Scientist: What surface of the target does this nanobody cover? The target is a tail fiber assembly protein from the Enterobacter cloacae complex.

Target sequence: MSERIFFSAKTNGFYPYSLINDYENADTWPEDAVEISERWYSVLLDGLSNGKVICANQDGQPVLSEPPPPTVQELRAINEERKSQLLREIAEEIAPLQDAVELGISTKDEEDSLLEWRRYRVLVNRVDPENPVWPERP

Starting nanobody: QVQLQESGGGLVQPGGSLRLSCAASGTDIEFRPMGWYRQAPGKERELVASITLLDRTKYAESVEGRFTISRDNVKNTLYLQMNSLKPEDTAMYYCRDMMTNSWGQGTQVTVSS

Predicted complex (target, then binder):
Amino acid sequence: MSERIFFSAKTNGFYPYSLINDYENADTWPEDAVEISERWYSVLLDGLSNGKVICANQDGQPVLSEPPPPTVQELRAINEERKSQLLREIAEEIAPLQDAVELGISTKDEEDSLLEWRRYRVLVNRVDPENPVWPERP
Amino acid sequence: QVQLQESGGGLVQPGGSLRLSCAASGTDIEFRPMGWYRQAPGKERELVASITLLDRTKYAESVEGRFTISRDNVKNTLYLQMNSLKPEDTAMYYCRDMMTNSWGQGTQVTVSS
Repeated sequence: MSERIFFSAKTNGFYPYSLINDYENADTWPEDAVEISERWYSVLLDGLSNGKVICANQDGQPVLSEPPPPTVQELRAINEERKSQLLREIAEEIAPLQDAVELGISTKDEEDSLLEWRRYRVLVNRVDPENPVWPERP
Repeated sequence: QVQLQESGGGLVQPGGSLRLSCAASGTDIEFRPMGWYRQAPGKERELVASITLLDRTKYAESVEGRFTISRDNVKNTLYLQMNSLKPEDTAMYYCRDMMTNSWGQGTQVTVSS
């Protein structure tokens, strides 16, 4: 069963015609709504799934576009999150190795691995999120 | 400006369940394609579930039948019910308003015995 679908460039949203009475009763149906096909809507959704964004063209119709490049603040936030994720991963790698050393039951391989992971942790902790140079994983 | 806040992550045993929540402001999730993504260590961020117009849903093959995306339009909150969790589901989980580049901060899900 097909659904009539409308797009509003003003709200950047999609509206099903089947609910138009509800939206009109609430005075929320957008005045700039432009009808699109279900086929085009499906194409737009596939594009969103692949990391593209939707913009309105000069006729108010939704089209796929490449996302804008990240701002400096967004890049810093991305790098801060990557740094935090790496530090959490490193802690999980170190914990059992450190337990073995502290209990006096470590192997030489475990001791060597612990030193490599601890060095990596030091280097990751020093990464500047604004100018990152990511060290190699052991 | 769109703001998204994930919660509900944690440590769980294999076979366990978690329910993630994403509180949204600055956007009306009823009218936007919304998605849950995850990023495992050393991997790219991947879409695991999306919900679109009239609550039509799609799932990645790896989670089909185990995860359920839903939303409460009154609370403006997106959910991910995660059942039968496996170690490979271990990741940072993010919600997203797919109409923009707006992401939440993420919530960690760890599945281990």

Colleague: It covers a largely hydrophobic patch where a target strand carrying Phe14 and Tyr15 meets a helix carrying Tyr41, Leu45 and Leu48. The nanobody's binding loops, CDR1, CDR2 and CDR3, all reach it. Numbering is sequential along each chain, without an antibody scheme. The structures, and every verdict on binding, are computed rather than measured.

Scientist: The binder's Arg32, in CDR1, hydrogen-bonds to the backbone of target Thr11 and Asn12. In CDR2, Thr52 touches target Leu45, while Leu53 nestles among target Ile5, Phe14, Tyr15, Pro16 and Tyr41. Would ordering p.Arg32Tyr, p.Thr52Gln and p.Leu53Val give me a better binder?

Colleague: No, a worse one is predicted. The mutant cannot be placed reliably, so I can only infer that valine underfills the hydrophobic patch or that tyrosine cannot reproduce arginine's hydrogen bonds.

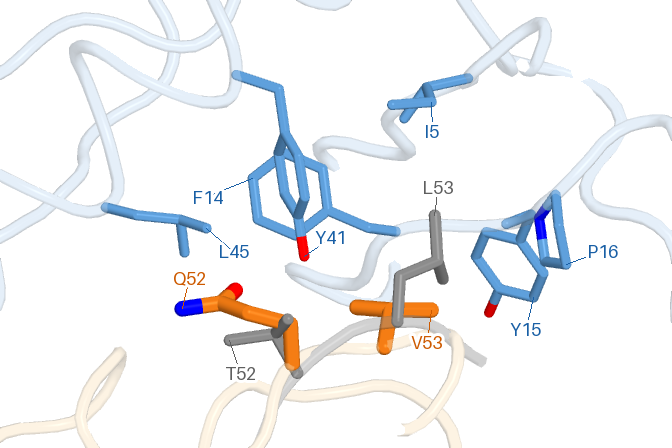
Swaps p.Leu53Val and p.Thr52Gln laid onto the earlier pose, with old side chains gray, new ones orange, and target residues, including Phe14, Tyr41 and Leu45, blue. The close-ups each come from a single predicted structure, whose polar contacts are dashed; the text goes by what most predictions agree on, which may be fewer bonds.

Scientist: Take p.Thr52Leu, p.Met98Leu and p.Thr100Arg. Binder Thr52 meets target Leu45; in CDR3, Met98 rests on target Leu48 and Thr100 has no regular partner. Upgrade or downgrade?

Colleague: A predicted downgrade, with no dependable structure to explain it. Branched leucine might fit less easily than flexible methionine, but any of these swaps could be responsible.

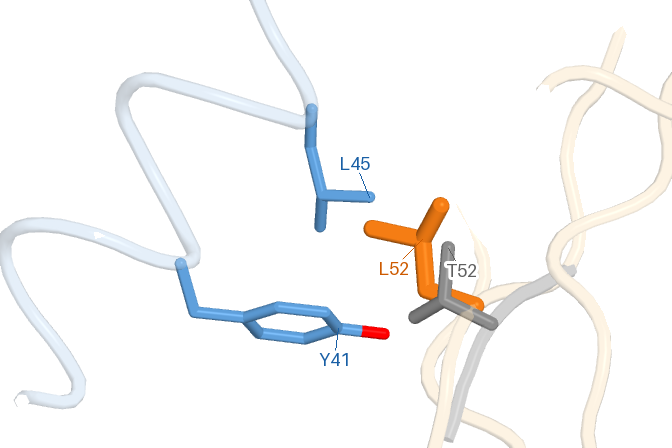
Swap p.Thr52Leu laid onto the earlier pose, beside target Tyr41 and Leu45.

Scientist: Binder Leu54, in CDR2, lies against target Glu3, Pro16 and Leu19, while CDR3's Arg96 and Asn101 only graze the target around Val53. Are p.Leu54Met, p.Arg96Val and p.Asn101Tyr expected to increase affinity?

Colleague: No; a decrease is expected, and the new contacts are uncertain. Methionine keeps the hydrophobic character, but its more mobile chain may cost more to hold in place.

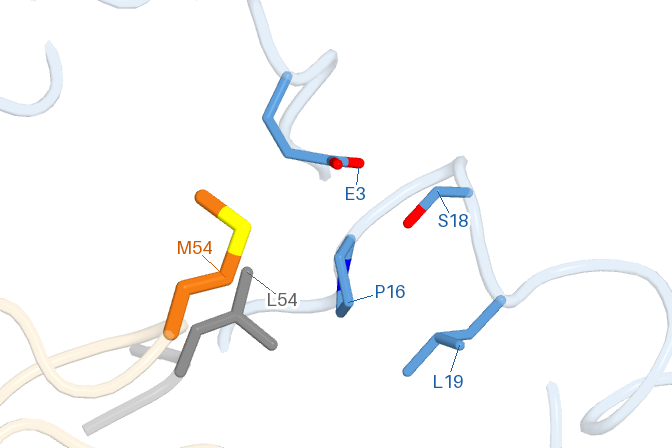
Swap p.Leu54Met near target Glu3, Pro16, Ser18 and Leu19.

Scientist: In CDR1, Phe31 touches target Tyr15 and Tyr23 and pairs its backbone with target Phe14. Binder Arg32 bonds to the target backbone, and Pro33 sits on target Phe14, Leu45 and Leu48. Would p.Phe31Thr, p.Arg32Asn and p.Pro33Phe raise or lower binding?

Colleague: Lower it, the prediction says, though it gives no trustworthy pose. Plausibly the loop loses useful aromatic packing at 31 and gains too much bulk at 33.

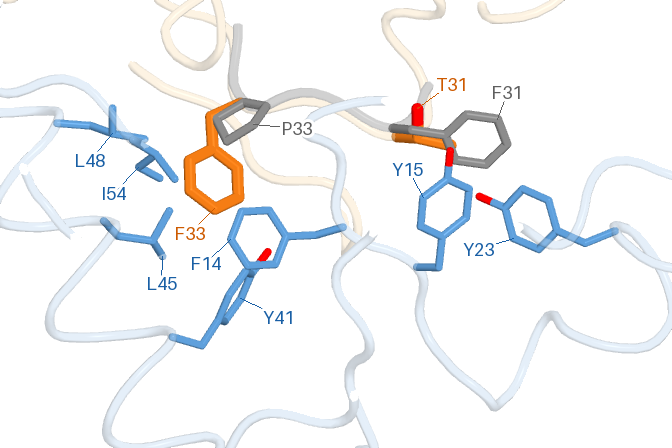
Swaps p.Pro33Phe and p.Phe31Thr with target Phe14, Tyr15, Tyr23, Leu45 and Leu48.

Scientist: Binder Arg32 bonds to target Thr11 and Asn12, Thr52 touches target Leu45, and CDR2's Arg56 forms a salt bridge with target Glu38. With p.Arg32Lys, p.Thr52Arg and p.Arg56Lys, is binding tightened or loosened?

Colleague: Greatly tightened, by the look of the prediction, so this becomes the running best. Lys32 keeps the bond to target Thr11, Arg52 still meets target Leu45, and Lys56 has no steady partner. Elsewhere, binder Arg96 gains a hydrogen bond to target Leu48's backbone, and Asn101 settles against target Val53. Arginine's long hydrocarbon stem may suit the leucine, or the binder may sit better overall, but the contacts do not readily explain so large a gain.

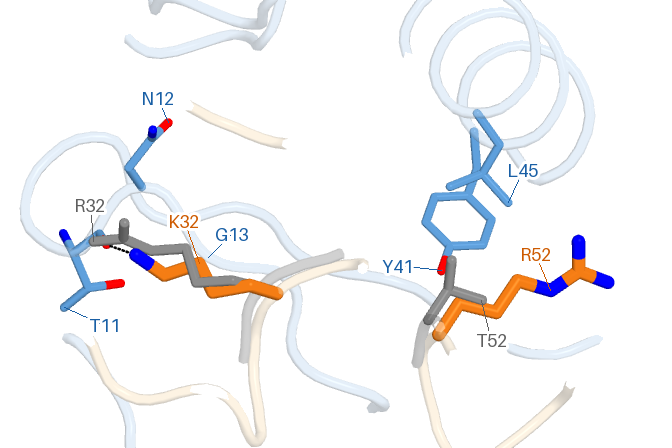
Swaps p.Arg32Lys and p.Thr52Arg with target Thr11, Asn12, Tyr41 and Leu45.

Scientist: Binder Phe31 lies on target Tyr15 and Tyr23, and Met98 on target Leu48. CDR3's Met99 touches target Asn12, Phe14 and Ile54, pairing backbones with the last. Which binds more tightly, the running best or a mutant with p.Phe31Ser, p.Met98Tyr and p.Met99Gln?

Colleague: The running best, by a wide predicted margin. The mutant's placement is unresolved. Each swap puts a more polar side chain against a mostly greasy surface, which probably weakens packing.

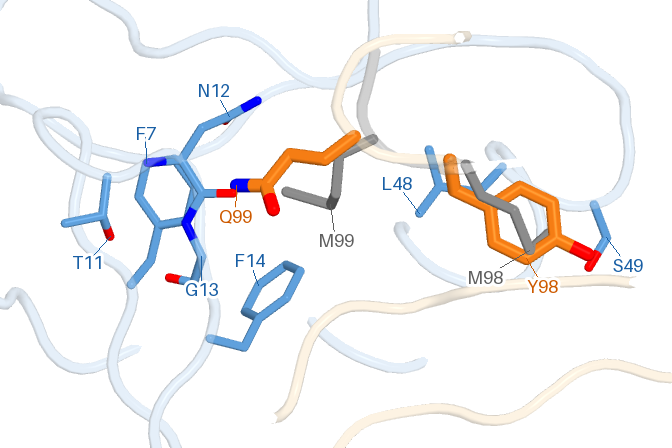
Swaps p.Met99Gln and p.Met98Tyr laid onto the earlier pose, near target Asn12, Phe14 and Leu48.

Scientist: Binder Lys32 bonds to target Thr11, and Pro33 covers target Phe14, Leu45 and Leu48. Would ordering p.Lys32Arg with p.Pro33Val give me a better binder than I have now?

Colleague: Yes, a far better one is predicted, and both swaps carry forward. The restored Arg32 regains its packing and hydrogen bond with target Asn12, and Val33 keeps proline's partners, although binder Arg96 loses its bond to target Leu48. Arginine's branched tip can reach neighboring backbone oxygens, while valine may fit more snugly or relax the loop. Their contributions cannot be separated here.

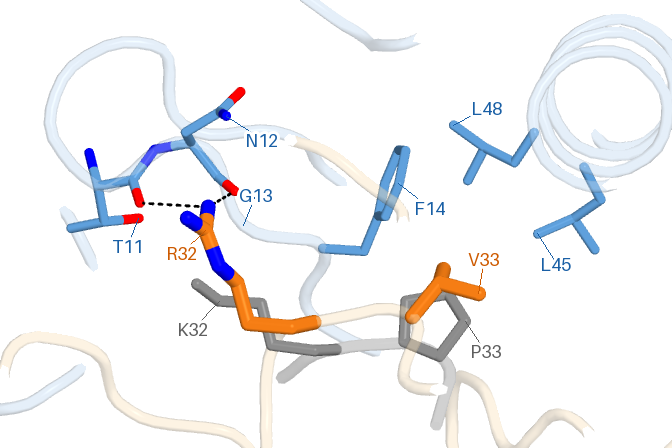
Swaps p.Pro33Val and p.Lys32Arg with target Thr11, Asn12, Phe14, Leu45 and Leu48.

Scientist: Binder Val33 now occupies that spot, Met98 touches target Leu48, and Asn101 touches target Pro67. Is a mutant with p.Val33Ile, p.Met98Asn and p.Asn101Phe an upgrade or a downgrade?

Colleague: A large downgrade, as modelled. Ile33 keeps valine's partners and Phe101 spreads over target Val53, Pro67 and Pro68, but Asn98 only brushes the surface. Losing methionine's hydrophobic cover of target Leu48 may be the cost, or isoleucine may crowd its site.

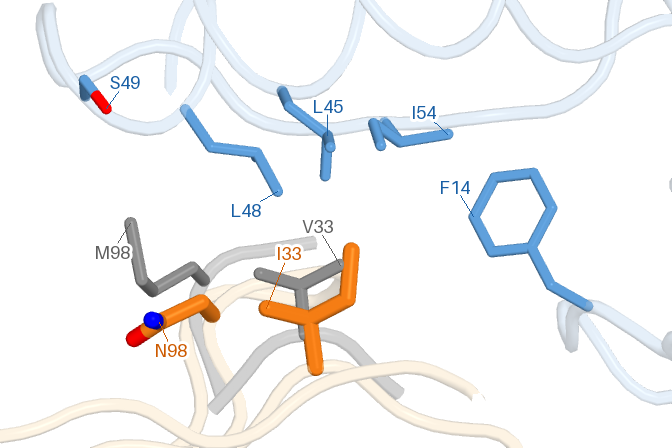
Swaps p.Val33Ile and p.Met98Asn near target Phe14, Leu45, Leu48 and Ile54.

Scientist: Binder Arg52 leans on target Leu45, Leu54 on target Glu3, Pro16 and Leu19, and Thr100 skims target Asn12 and Val53. Should p.Arg52Leu, p.Leu54Ile and p.Thr100Ser increase affinity?

Colleague: No; a steep decrease is expected. Leu52 still touches target Leu45 and Ser100 stays peripheral, but Ile54 misses target Leu19. Binder Leu53 also loses target Tyr15, and Met99 loses target Asn12. Isoleucine branches nearer the backbone than leucine, which may spoil the loop's fit.

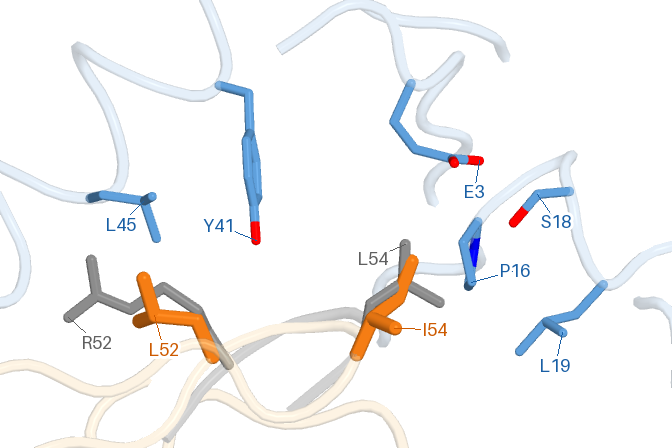
Swaps p.Leu54Ile and p.Arg52Leu with target Glu3, Pro16, Leu19 and Leu45.

Scientist: Starting from those same contacts of binder Arg52 and Leu54, would the aromatic swaps p.Arg52Tyr and p.Leu54Phe raise or lower binding?

Colleague: Lower it sharply, according to the prediction. Tyr52 reaches target Tyr41 as well as Leu45, yet Phe54 lacks the contact with target Leu19, and binder Leu53 loses target Tyr15. The rigid rings may nudge CDR2 out of position.

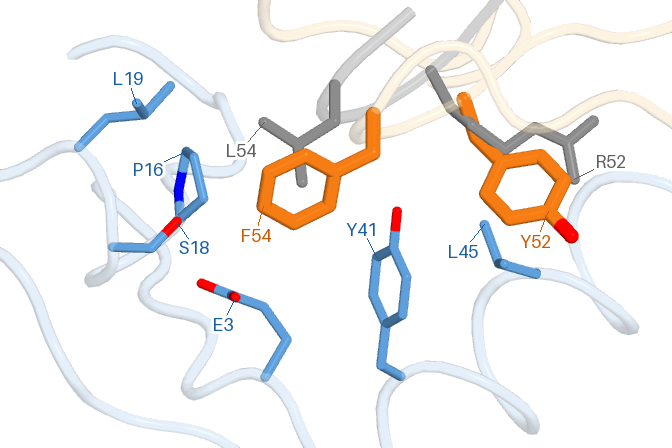
Swaps p.Leu54Phe and p.Arg52Tyr with target Pro16, Leu19, Tyr41 and Leu45.

Scientist: CDR1's Glu30 touches and hydrogen-bonds to target Tyr23. Binder Leu53 fills its hydrophobic patch, with a backbone hydrogen bond to target Tyr41. Do p.Glu30Val and p.Leu53Ile tighten or loosen binding?

Colleague: They are predicted to loosen it. Val30 makes no lasting contact, and Ile53 loses target Tyr15 and the bond to Tyr41. Binder Val33 and Met99 also lose target Leu45 and Asn12, respectively. Valine's side chain cannot accept a hydrogen bond, so lost polar contacts and altered shape may both contribute.

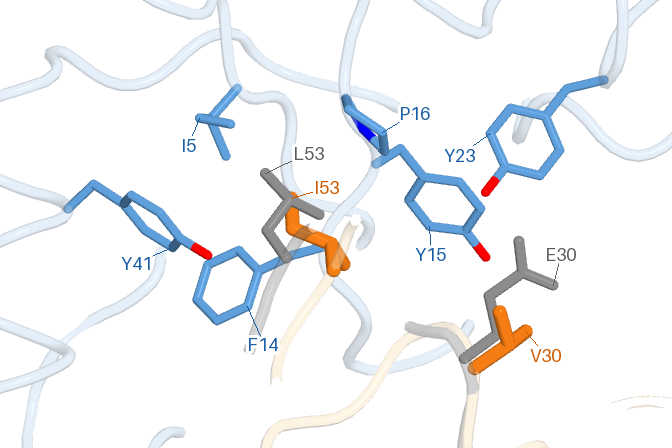
Swaps p.Leu53Ile and p.Glu30Val with target Phe14, Tyr15, Tyr23 and Tyr41.

Scientist: Binder Arg96 just grazes target Gly51 and Val53, and Asn101 meets target Pro67. Compare the p.Arg96Phe, p.Asn101Leu mutant with the running best: which binds more tightly?

Colleague: The running best is computed to, by far. No reliable pose emerges, and the light original contacts do not explain the drop. Perhaps these polar residues help shape CDR3.

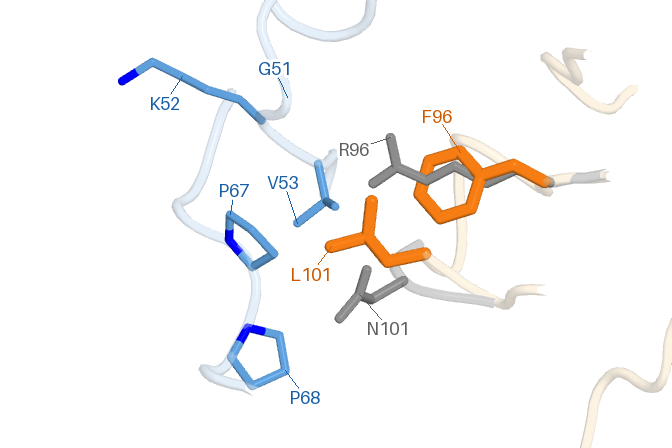
Swaps p.Asn101Leu and p.Arg96Phe laid onto the earlier pose, near target Gly51, Val53 and Pro67.

Scientist: Binder Leu53 and Leu54 together span the target from Tyr41 across Pro16 to Leu19. Would ordering p.Leu53Ala and p.Leu54Val get me a better binder?

Colleague: No, a much worse one is expected. Both shortened residues touch only target Pro16, and binder Met99 loses target Asn12. Binder Arg52 gains a salt bridge with target Glu3, but that apparently cannot repay the lost hydrophobic packing.

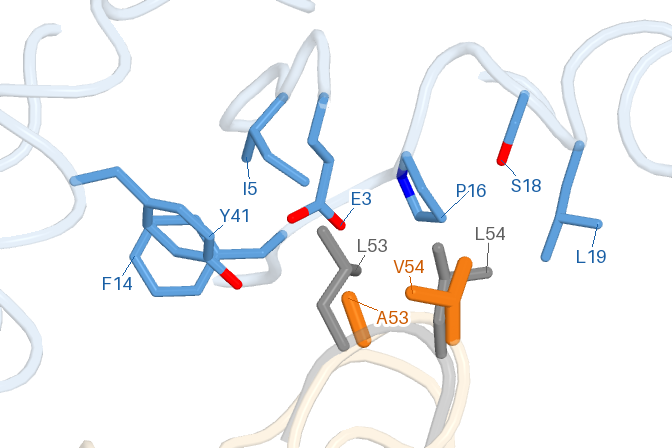
Swaps p.Leu53Ala and p.Leu54Val with target Ile5, Phe14, Pro16, Leu19 and Tyr41.

Scientist: What about p.Val33Met with p.Asn101Met? The binder's valine touches target Phe14, Leu45 and Leu48, and its asparagine touches target Pro67. Upgrade or downgrade?

Colleague: A substantial predicted downgrade. Met33 keeps only target Leu48. Met101 adds target Val53 and Met99 adds target Leu48, but binder Glu30 loses its hydrogen bond, Leu53 loses target Ile5, and framework Leu47 leaves target Ser49. Such scattered changes suggest that a longer side chain shifts the whole binder.

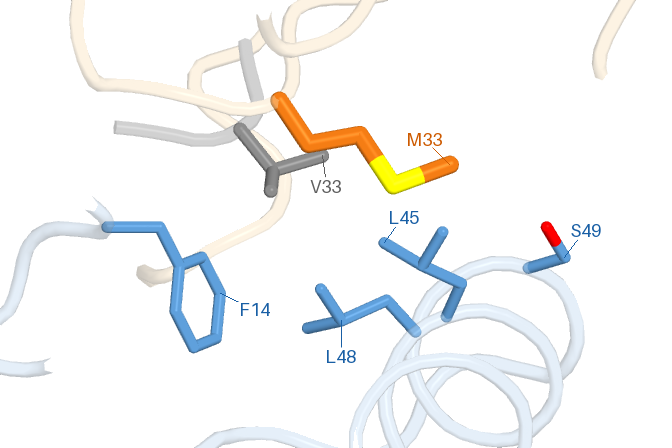
Swap p.Val33Met beside target Phe14, Leu45, Leu48 and Ser49.

Scientist: Binder Arg32 holds the backbone of target Thr11 and Asn12, and the CDR2 leucines flank target Pro16. Are p.Arg32Val, p.Leu53Ile and p.Leu54Phe expected to increase affinity?

Colleague: No; a large decrease is expected, and the arrangement is too uncertain to read. Valine cannot supply arginine's side-chain hydrogen bonds, which may compound a poorer fit in CDR2.

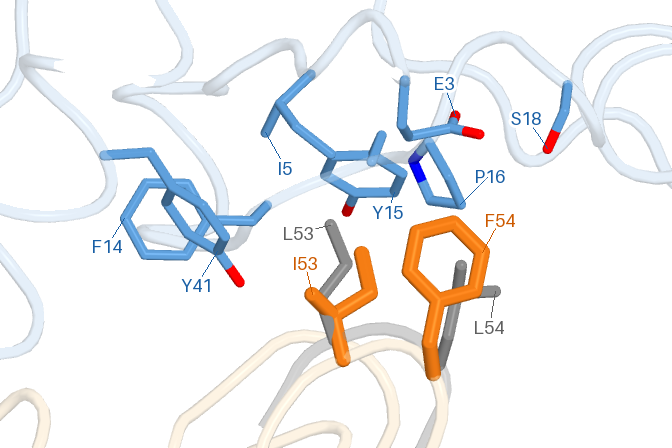
Swaps p.Leu53Ile and p.Leu54Phe near target Glu3, Phe14, Pro16 and Tyr41.

Scientist: Binder Phe31 lies against target Gly13, Tyr15 and Tyr23, Leu53 sits by target Phe14 and Tyr41, and Arg96 skims target Gly51 and Val53. Would p.Phe31Glu, p.Leu53Tyr and p.Arg96Glu raise or lower binding?

Colleague: Lower it considerably, as computed, with no convincing placement. Possible causes are a charge where an aromatic ring packed, an oversized residue at 53, and the charge reversal in CDR3.

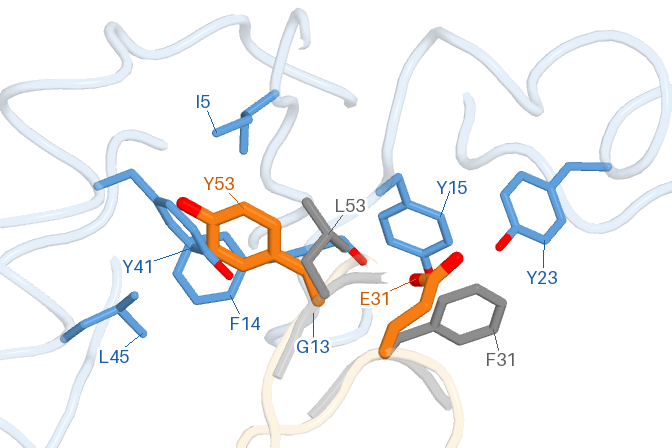
Swaps p.Leu53Tyr and p.Phe31Glu laid onto the earlier pose, near target Phe14, Tyr15, Tyr23 and Tyr41.

Scientist: Binder Leu53 touches target Ile5, Phe14, Tyr15, Pro16 and Tyr41, and Leu54 touches target Glu3, Pro16 and Leu19. With p.Leu53Phe and p.Leu54Phe, is binding tightened or loosened?

Colleague: Much loosened, going by the prediction. Phe54 retains leucine's partners, but Phe53 loses target Tyr15 and the hydrogen bond to Tyr41, and binder Met99 loses target Asn12. Most contacts survive, so they explain the drop only partly; shape seems to matter beyond hydrophobicity.

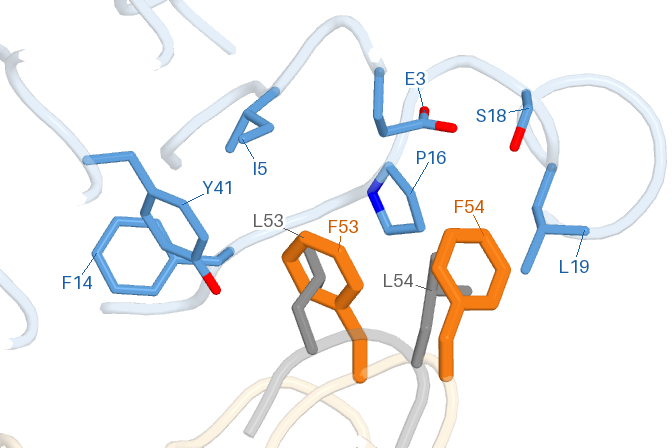
Swaps p.Leu53Phe and p.Leu54Phe with target Ile5, Phe14, Pro16, Leu19 and Tyr41.

Scientist: Which design comes out best overall?

Colleague: The one carrying p.Pro33Val, p.Thr52Arg and p.Arg56Lys, with position 32 back at arginine. It is predicted to bind far better than the start, through a confidently modelled interface.

Its sequence is: QVQLQESGGGLVQPGGSLRLSCAASGTDIEFRVMGWYRQAPGKERELVASIRLLDKTKYAESVEGRFTISRDNVKNTLYLQMNSLKPEDTAMYYCRDMMTNSWGQGTQVTVSS

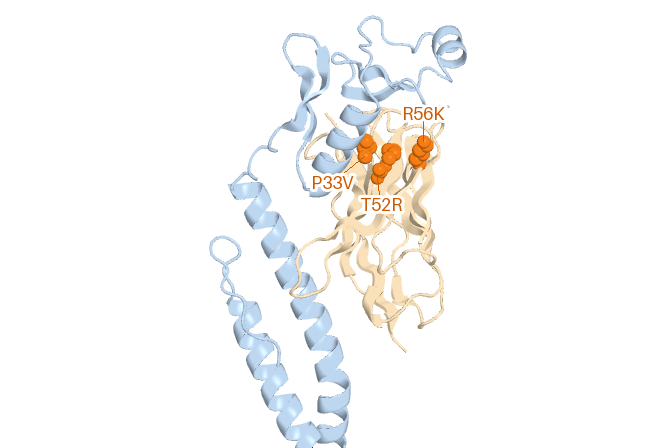
The whole final complex, with the target pale blue, the binder pale orange, and side chains that differ from the start as orange spheres.

Scientist: So what does this target want from a binder?

Colleague: The predictions favor closely fitted hydrophobic side chains, edged by hydrogen bonds. In CDR1, that means Glu30 bonding to target Tyr23, aromatic Phe31 against the target's tyrosines, Arg32 reaching the target backbone, and compact Val33 on target Phe14, Leu45 and Leu48. In CDR2, they favor long Arg52 over target Leu45 and leucines at 53 and 54 around target Pro16, while the salt bridge from position 56 appears dispensable. In CDR3, they favor flexible, nonpolar Met98 on target Leu48 and Met99 on target Phe14 and Ile54, with polar Arg96 and Asn101 retained.

They disfavor mutants that shrink, enlarge or rebranch the CDR2 leucines, go bulkier than valine at 33, or put polar residues at 31, 98 and 99. Every mutant combines swaps, so each of these preferences is an inference, but new contacts at the rim do not appear to make up for disturbed packing at the center.